A nanobody against a cupin domain

How does a binder grip a surface that offers few large greasy side chains? Our target is a cupin type-2 domain-containing protein, possibly just one domain of it, and the site is a glycine-rich strand bordered by loops bearing both acidic and basic residues. A partner has to cover exposed backbone while paying for any charge it shields from water. The structures and binding effects that follow all come from a predictive model and are presumably sensible estimates, but none has been measured.

The target sequence is: MTKSSPYFIRPETVSGFGFDWGQLTLTVGPEVNGAERFSGGIVDVAPGGGHARHNHPGAEEIILVMSGTGEQMVEDEDGNPVTQQVGAGCTIYVPESRFHSTLNTGDTPMQLFVVYSPAGPEQALRELPDFRLLPPGA

The starting nanobody, of 117 residues, is: QVQLVESGGGLVQPGGSLRLSCAASRSLSDFFRVGWYRQAPGKERESVASHYRGGYIYYADSVKGRFTISRDNAKNTVYLQMNSLKPEDTAVYYCTTQDFWTGRYSWGQGTQVTVSS

Backbone model:
């Protein structure tokens, strides 16, 4: 029951990357369904939690806010923070290697869908101090 | 840069209690997240508890209901109250902070907690 289709992936069938602030459920990528040019999945962010300033060397990222509200920062090409409040329907573009952060400023969970291109930058998250692997359906 | 100094570790019998303290050299309000990690011999470091600036608190499942993280901003001190201690809680406990704007982690030197009869 843990094996999913290469075309139709349900989040409860795949393992997740857990952190103190939430989780990333990777639904597309080399280890999930064989995709090579991008990877992606669902990010859940606890109220008041967030992912501090980081980047993905060599990769671009798309972030879609599916629900909730938050403060999203992306650094411009001069390294200056550009920050906006974001909510459902907002698309955020993170240029290659650019530092960014996400903070859930609401009192409900914030859910995002993220895409990394090329695939693979999510694997560096395994090195974070609060990383833990979550079983499917967790 | 911040200096973090843990204290309060020691030897305690199963079922006992200890309170760890972590004094920070800067205001705790400068940090998005403060927390406690532990590392037992031969095991990976694991997050025990985290306290976020906005009030969100995380506990590892293995310590829920037994441990309580708190902070006193006036004293720039983070605490970990550890009750109902078990031999499995034996580890070096580290205080940590994370700056939201830089993403940088800072770590204390660690304090040993040993739970043994």
């Amino acid at each position: 029951m843990t094996k999913s289709s290469p075309y139709f992936i349900r989040p409860e069938t795949v393992s997740g990357f857990g952190f103190d602030w939430g989780q990333l459920t990777l639904t597309v990528g080399p280890e999930v369904n064989g995709a090579e040019r991008f990877s992606g999945g669902i990010v859940d962010v606890a109220p008041g939690g967030g992912h501090a300033r980081h980047n993905h060397p060599g990769a671009e990222e798309i972030i879609l806010v599916m629900s909730g509200t938050g403060e999203q920062m992306v650094e411009d090409e001069d390294g200056n923070p550009v920050t906006q409040q974001v909510g459902a329907g907002c698309t955020i573009y993170v240029p290659e290697s650019r530092f960014h952060s996400t903070l859930n400023t609401g009192d409900t969970p914030m859910q995002l869908f993220v895409v990394y291109s090329p695939a693979g930058p999510e694997q560096a998250l395994r090195e974070l101090p609060d990383f833990r692997l979550l079983p499917p359906g967790a | 840069q911040v200096q973090l100094v843990e204290s309060g570790g020691g030897l305690v019998q199963p079922g006992g209690s200890l309170r760890l303290s972590c004094a920070a050299s800067r205001s705790l309000s400068d940090f998005f997240r403060v927390g406690w990690y532990r590392q037992a011999p031969g095991k990976e470091r694991e997050s025990v508890a985290s306290h976020y600036r906005g009030g969100y608190i995380y506990y590892a499942d293995s310590v829920k209901g037994r441990f309580t993280i708190s902070r006193d901003n006036a004293k720039n001190t983070v605490y970990l109250q550890m009750n109902s201690l078990k031999p499995e809680d034996t580890a070096v406990y580290y205080c940590t902070t994370q700056d939201f704007w830089t993403g940088r982690y800072s770590w204390g030197q660690g304090t040993q907690v040993t739970v043994s009869s």

Numbering runs sequentially along each chain, not by an antibody scheme. Mutations are always in the binder, and each mutant is built on and compared with the baseline, the best design so far.

In CDR3, D99 only grazes the target's A52. Does D99N make this binder stickier in the prediction? Yes, stickier, and it becomes the baseline. Asparagine grazes A52 just as aspartate did, so the contacts don't explain the gain. Perhaps shedding a charge with no evident partner helps.

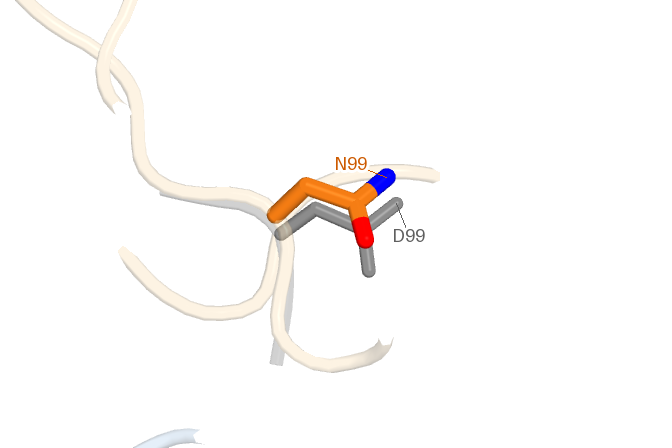
D99N, with no target residue near enough to draw; in the close-ups, old side chains are gray, new ones orange and target residues blue. Here and below, any dashes link polar atoms that lie close in one sampled model; some don't hold up in repeat predictions, and the text doesn't count them.

Also in CDR3, F100 rests against the target's A52 and S101 and makes a backbone hydrogen bond with its R53, which the binder's T102 just brushes. True or false: F100W/T102D strengthens predicted binding. False; it gets much weaker. Tryptophan keeps the backbone bond but loses A52, aspartate forms no salt bridge with R53, and the binder's F32 leaves target L103. The larger ring may unsettle the loop, though either mutation could be responsible.

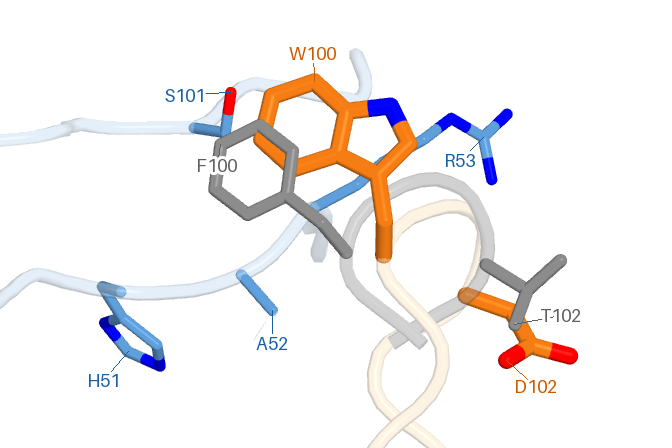
F100W/T102D beside target H51, A52, R53 and S101.

Y58 in CDR2 touches the target's D20 and R132, hydrogen bonding to the latter, while Y105 in CDR3 lies against target P129. How does Y58R/Y105M look for binding? Poor; modelled binding deteriorates sharply. Methionine still meets P129, and arginine gains a salt bridge with D20 but sits close to the positive R132. That repulsion may outweigh the new bridge, although the two mutations can't be separated.

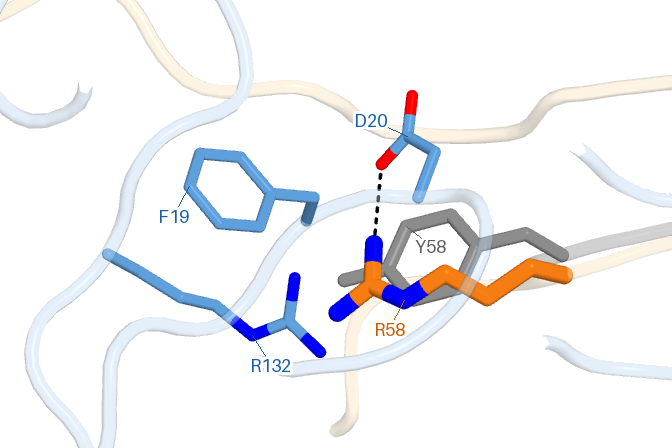
The Y58R mutation with target F19, D20 and R132.

Y52 in CDR2 spans the target's D20, W21 and G49, and Y105 still covers P129. True or false: the Y52L/Y105T mutant is predicted to bind less tightly than the baseline. True, less tightly. Leucine only skims W21, G48 and G49, threonine has no lasting contact, and the binder's Y56 loses both G48 and its hydrogen bond to the D20 backbone. Both replacements seem too short to do the work of a ring.

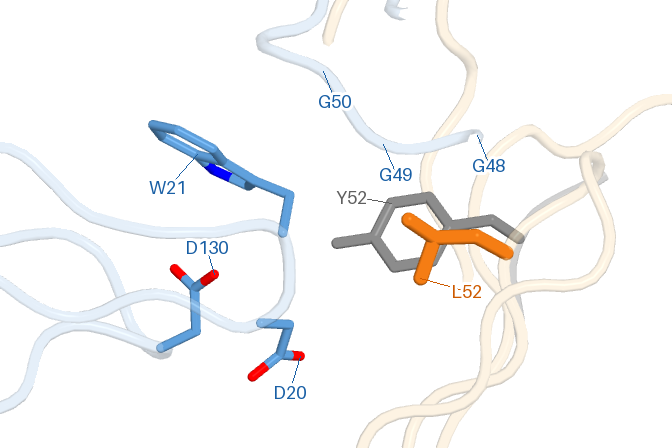
The Y52L mutation with target D20, W21, G48, G49, G50 and D130.

Take Y52 alone, with the same contacts to D20, W21 and G49. Would swapping the baseline for Y52V improve our hit? No, the model sees a large setback. Valine scarcely reaches target G48 and G49, and the binder's Y37 and Y56 lose hydrogen bonds to the backbone of D130 and D20, respectively. Tyrosine probably both covers this glycine-rich surface and steadies its neighbors, which neither aliphatic replacement manages.

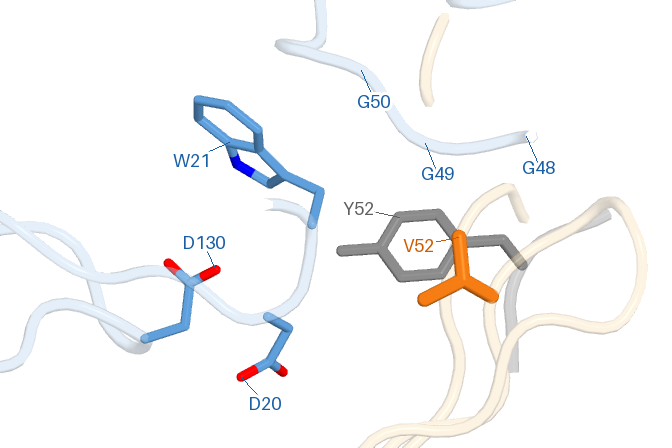
Y52V with target D20, W21, G48, G49, G50 and D130.

The binder's S50, in CDR2, touches the target's D20 and hydrogen bonds to it. Is S50Y expected to make the binder stickier? No, far less sticky. The model can no longer place the nanobody on the target with confidence, so there are no new contacts to read. A likely cause is that a ring cannot fit where serine sat.

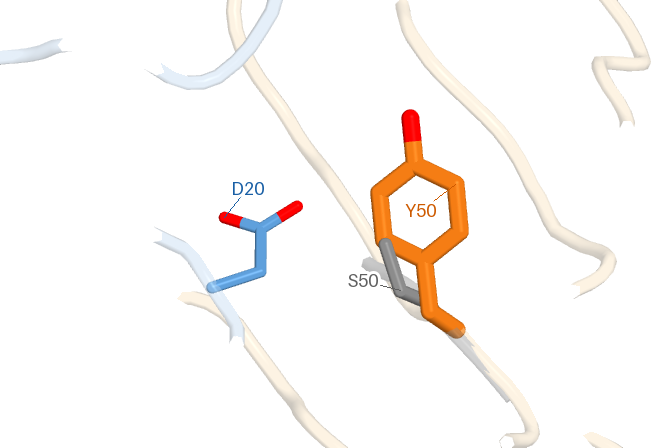
S50Y and target D20.

R33 in CDR1 forms a salt bridge with that same D20. True or false: R33Y strengthens computed binding. False; it gets weaker. Tyrosine makes only glancing contact with D20. A carboxylate enclosed by a binder generally benefits from an opposite charge, and a neutral phenol presumably cannot stand in for arginine.

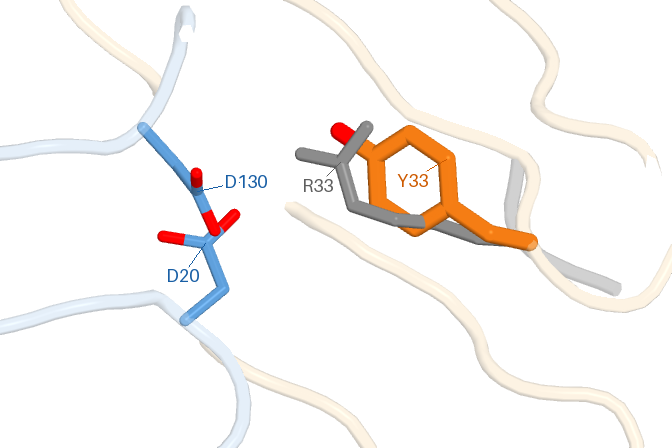
R33Y with target D20 and D130.

Return to S50 and its hydrogen bond with target D20. How does S50A look for binding? Poor; predicted binding declines. Alanine has no hydroxyl and hardly meets D20. It plausibly gives up the hydrogen bond while still holding a methyl group near the charge.

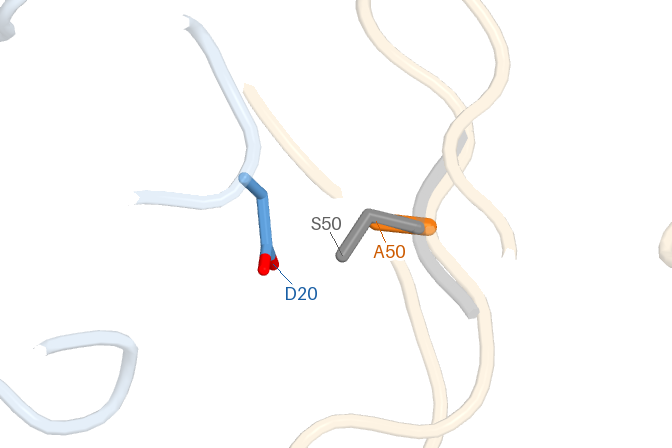
S50A and target D20.

Now pair S50, still bonded to D20, with W101 in CDR3, which lightly touches the target's R53. True or false: the S50G/W101E mutant is predicted to bind less tightly than the baseline. False; it binds more tightly, and both mutations join D99N in the baseline. Glycine makes no stable contact, and glutamate touches R53 only lightly, so the contacts leave the gain unexplained. Glutamate may suit the nearby positive charge, and glycine may allow a backbone shape or room for water that alanine does not. We can't credit either alone, and glycine could even be a cost that glutamate repays.

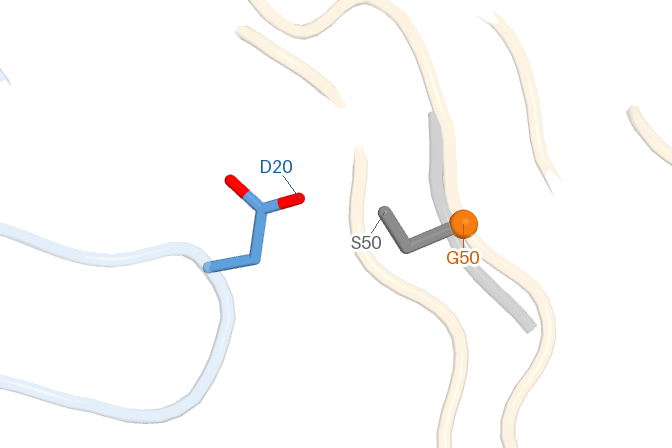
The S50G mutation and target D20.

In this baseline, F100 contacts the target's A52, S101 and L103 and keeps its backbone bond with R53. Would the F100W mutant improve our hit? No, it is a predicted setback. The backbone bond survives, but the other three contacts go. The binder's F32 trades target G49 and L103 for A52, and its Y37 loses contact with D130. With the mutation now isolated, tryptophan looks too bulky for this spot.

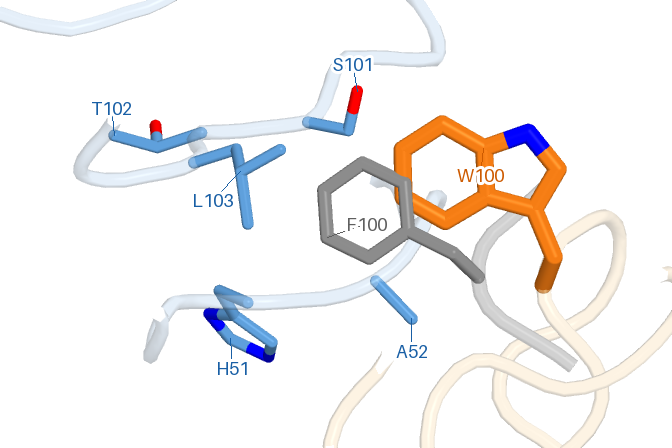
F100W with target H51, A52, S101, T102 and L103.

Y56 in CDR2 lies over the target's A46 and G48 and hydrogen bonds to the D20 backbone. Does Y56F make the modelled binder stickier? No, about equally sticky, so tyrosine stays. Phenylalanine keeps A46 and G48 and loses the hydrogen bond. The hydroxyl apparently adds little, perhaps because water is just as good a partner for it.

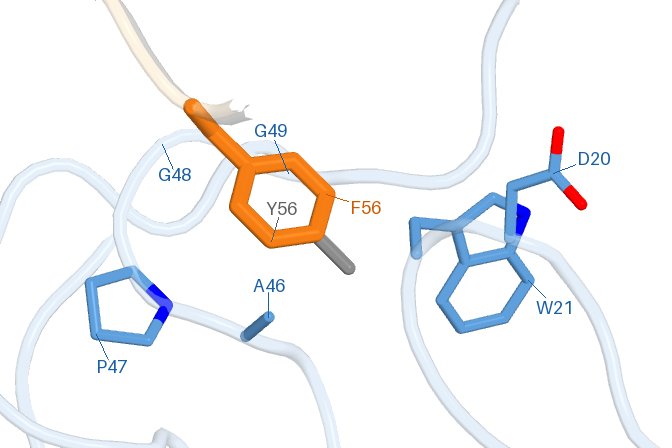
Y56F with target D20, W21, A46, P47, G48 and G49.

G103 in CDR3 skims the target's A52 and R53. True or false: G103D strengthens predicted binding. False; it is essentially unchanged, and glycine stays. Aspartate settles against A52, and the binder's F100 adds target G50 and H51, but no salt bridge to R53 appears. There seems to be room for a small polar group, without much reward.

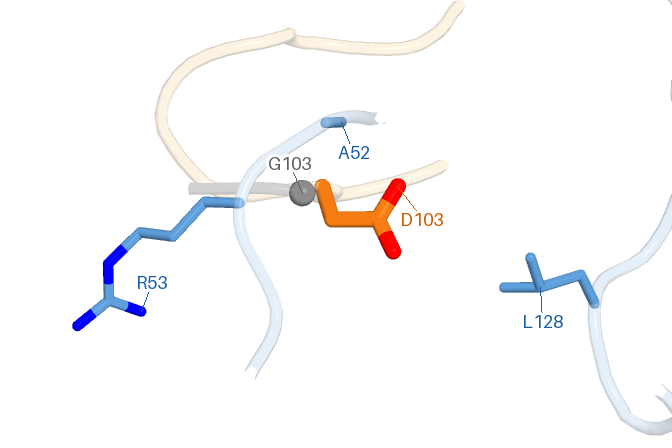
G103D with target A52, R53 and L128.

Stay with G103 and its faint contacts with A52 and R53. How does G103I look for binding? Poor; computed binding deteriorates badly. Isoleucine reaches target H54 and L128, but the binder's F32 shifts from G49 toward H51 and A52, Y37 loses contact with D130, and Y58 loses its hydrogen bond to R132. Since aspartate is tolerated, the trouble may be a branched, greasy side chain straining the loop. New contacts alone do not make a better design.

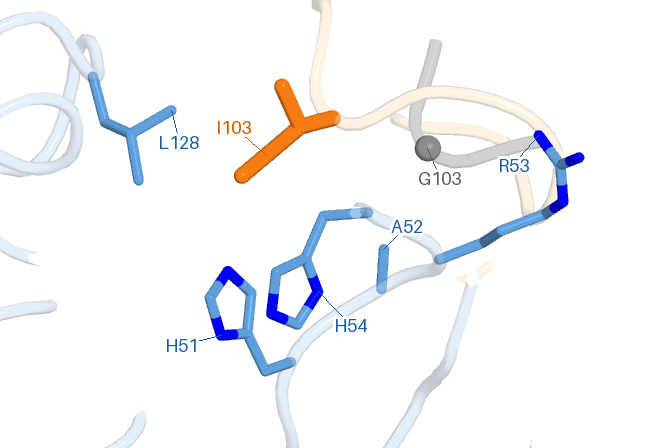
G103I with target H51, A52, R53, H54 and L128.

Consider F100 again, against the target's A52, S101 and L103 and bonded through its backbone to R53. True or false: the F100Q mutant is predicted to bind less tightly than the baseline. False; it binds more tightly, and F100Q is carried forward. Glutamine merely brushes R53. The binder's F32 moves off target G49 onto H51 and A52, Y52 gains W21, and Y58 loses its hydrogen bond to R132. A slimmer, flexible side chain may relieve crowding, consistent with the tryptophan result. But similar shifts accompany G103I, so they cannot by themselves explain the gain.

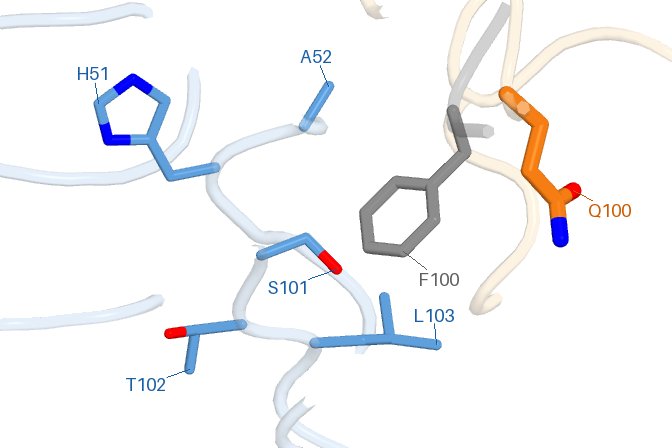
F100Q with target H51, A52, S101, T102 and L103.

The binder has its own R53, in CDR2, which forms a salt bridge with the target's E71 and leans on its L103. Would the R53S mutant improve our hit? No, it is a lateral change in the prediction, and arginine stays. Serine holds no steady contact at all. This bridge may barely repay the cost of stripping water from its charges and restraining a long side chain, unlike the one R33 makes.

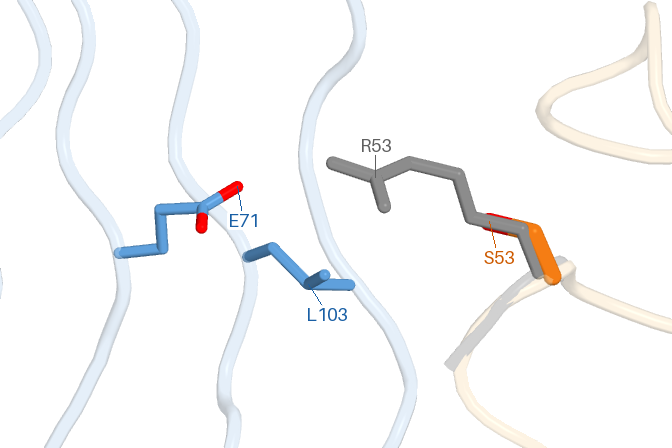
R53S with target E71 and L103.

F32 in CDR1 now lies across the target's G50, H51, A52 and L103. Is F32P predicted to make the binder stickier? No, far less sticky. No trustworthy placement of the nanobody emerges. Proline removes a broad aromatic face and constrains the backbone, and either could undo the fit.

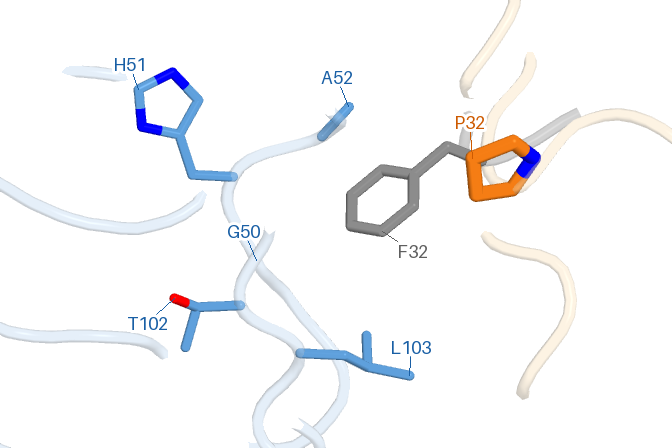
F32P, laid onto the baseline's pose, with target G50, H51, A52, T102 and L103.

Combine F32, on that same patch, with E101 in CDR3, which has a hydrogen bond involving backbone with the target's R53. True or false: F32R/E101D strengthens modelled binding. False; it gets much weaker. Again the model cannot settle on a bound arrangement. Arginine would bring charge onto a largely nonpolar patch, and aspartate shortens the reach of position 101. The proline result casts suspicion on losing F32, but this pair doesn't isolate it.

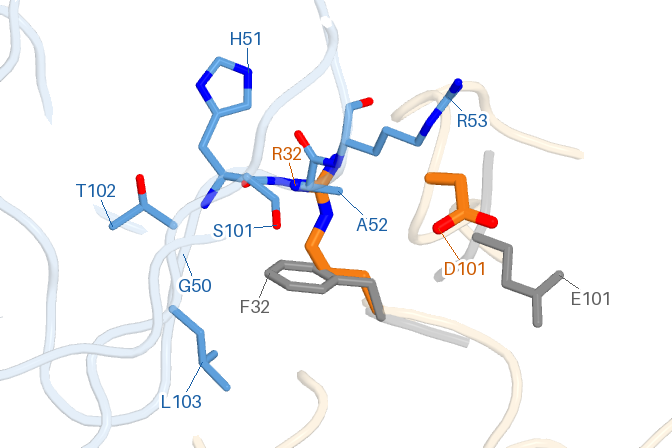
F32R/E101D, laid onto the baseline's pose, with target G50, H51, A52, R53, S101, T102 and L103.

The best design overall is S50G/D99N/F100Q/W101E, with a confidently modelled interface and predicted binding far better than at the start.

Its sequence is: QVQLVESGGGLVQPGGSLRLSCAASRSLSDFFRVGWYRQAPGKERESVAGHYRGGYIYYADSVKGRFTISRDNAKNTVYLQMNSLKPEDTAVYYCTTQNQETGRYSWGQGTQVTVSS

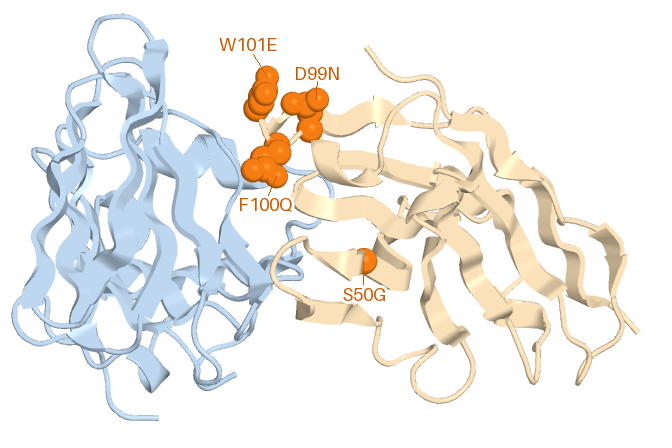
The final complex, with the target pale blue, the binder pale orange and side chains that differ from the start as orange spheres.

So what does this target want? The predictions favor aromatic faces along its glycine-rich strand: the binder's F32 over target G50, H51, A52 and L103, Y52 over D20, W21 and G49, and either tyrosine or phenylalanine at binder position 56. They favor R33 as the countercharge to target D20, whereas the salt bridge to E71 appears dispensable. The binder's Y37, Y105 and W107 surround target P129 and its Y58 meets D20, though none of these is tested alone.

In CDR3, the predictions favor polar side chains: asparagine at 99, glutamine at 100 and glutamate at 101, the last supported only together with glycine at 50. They argue against tryptophan at 100, isoleucine at 103, tyrosine or alanine at 50, short aliphatic groups at 52, giving up the ring at 32 and, more tentatively, placing a positive charge beside the target's R132.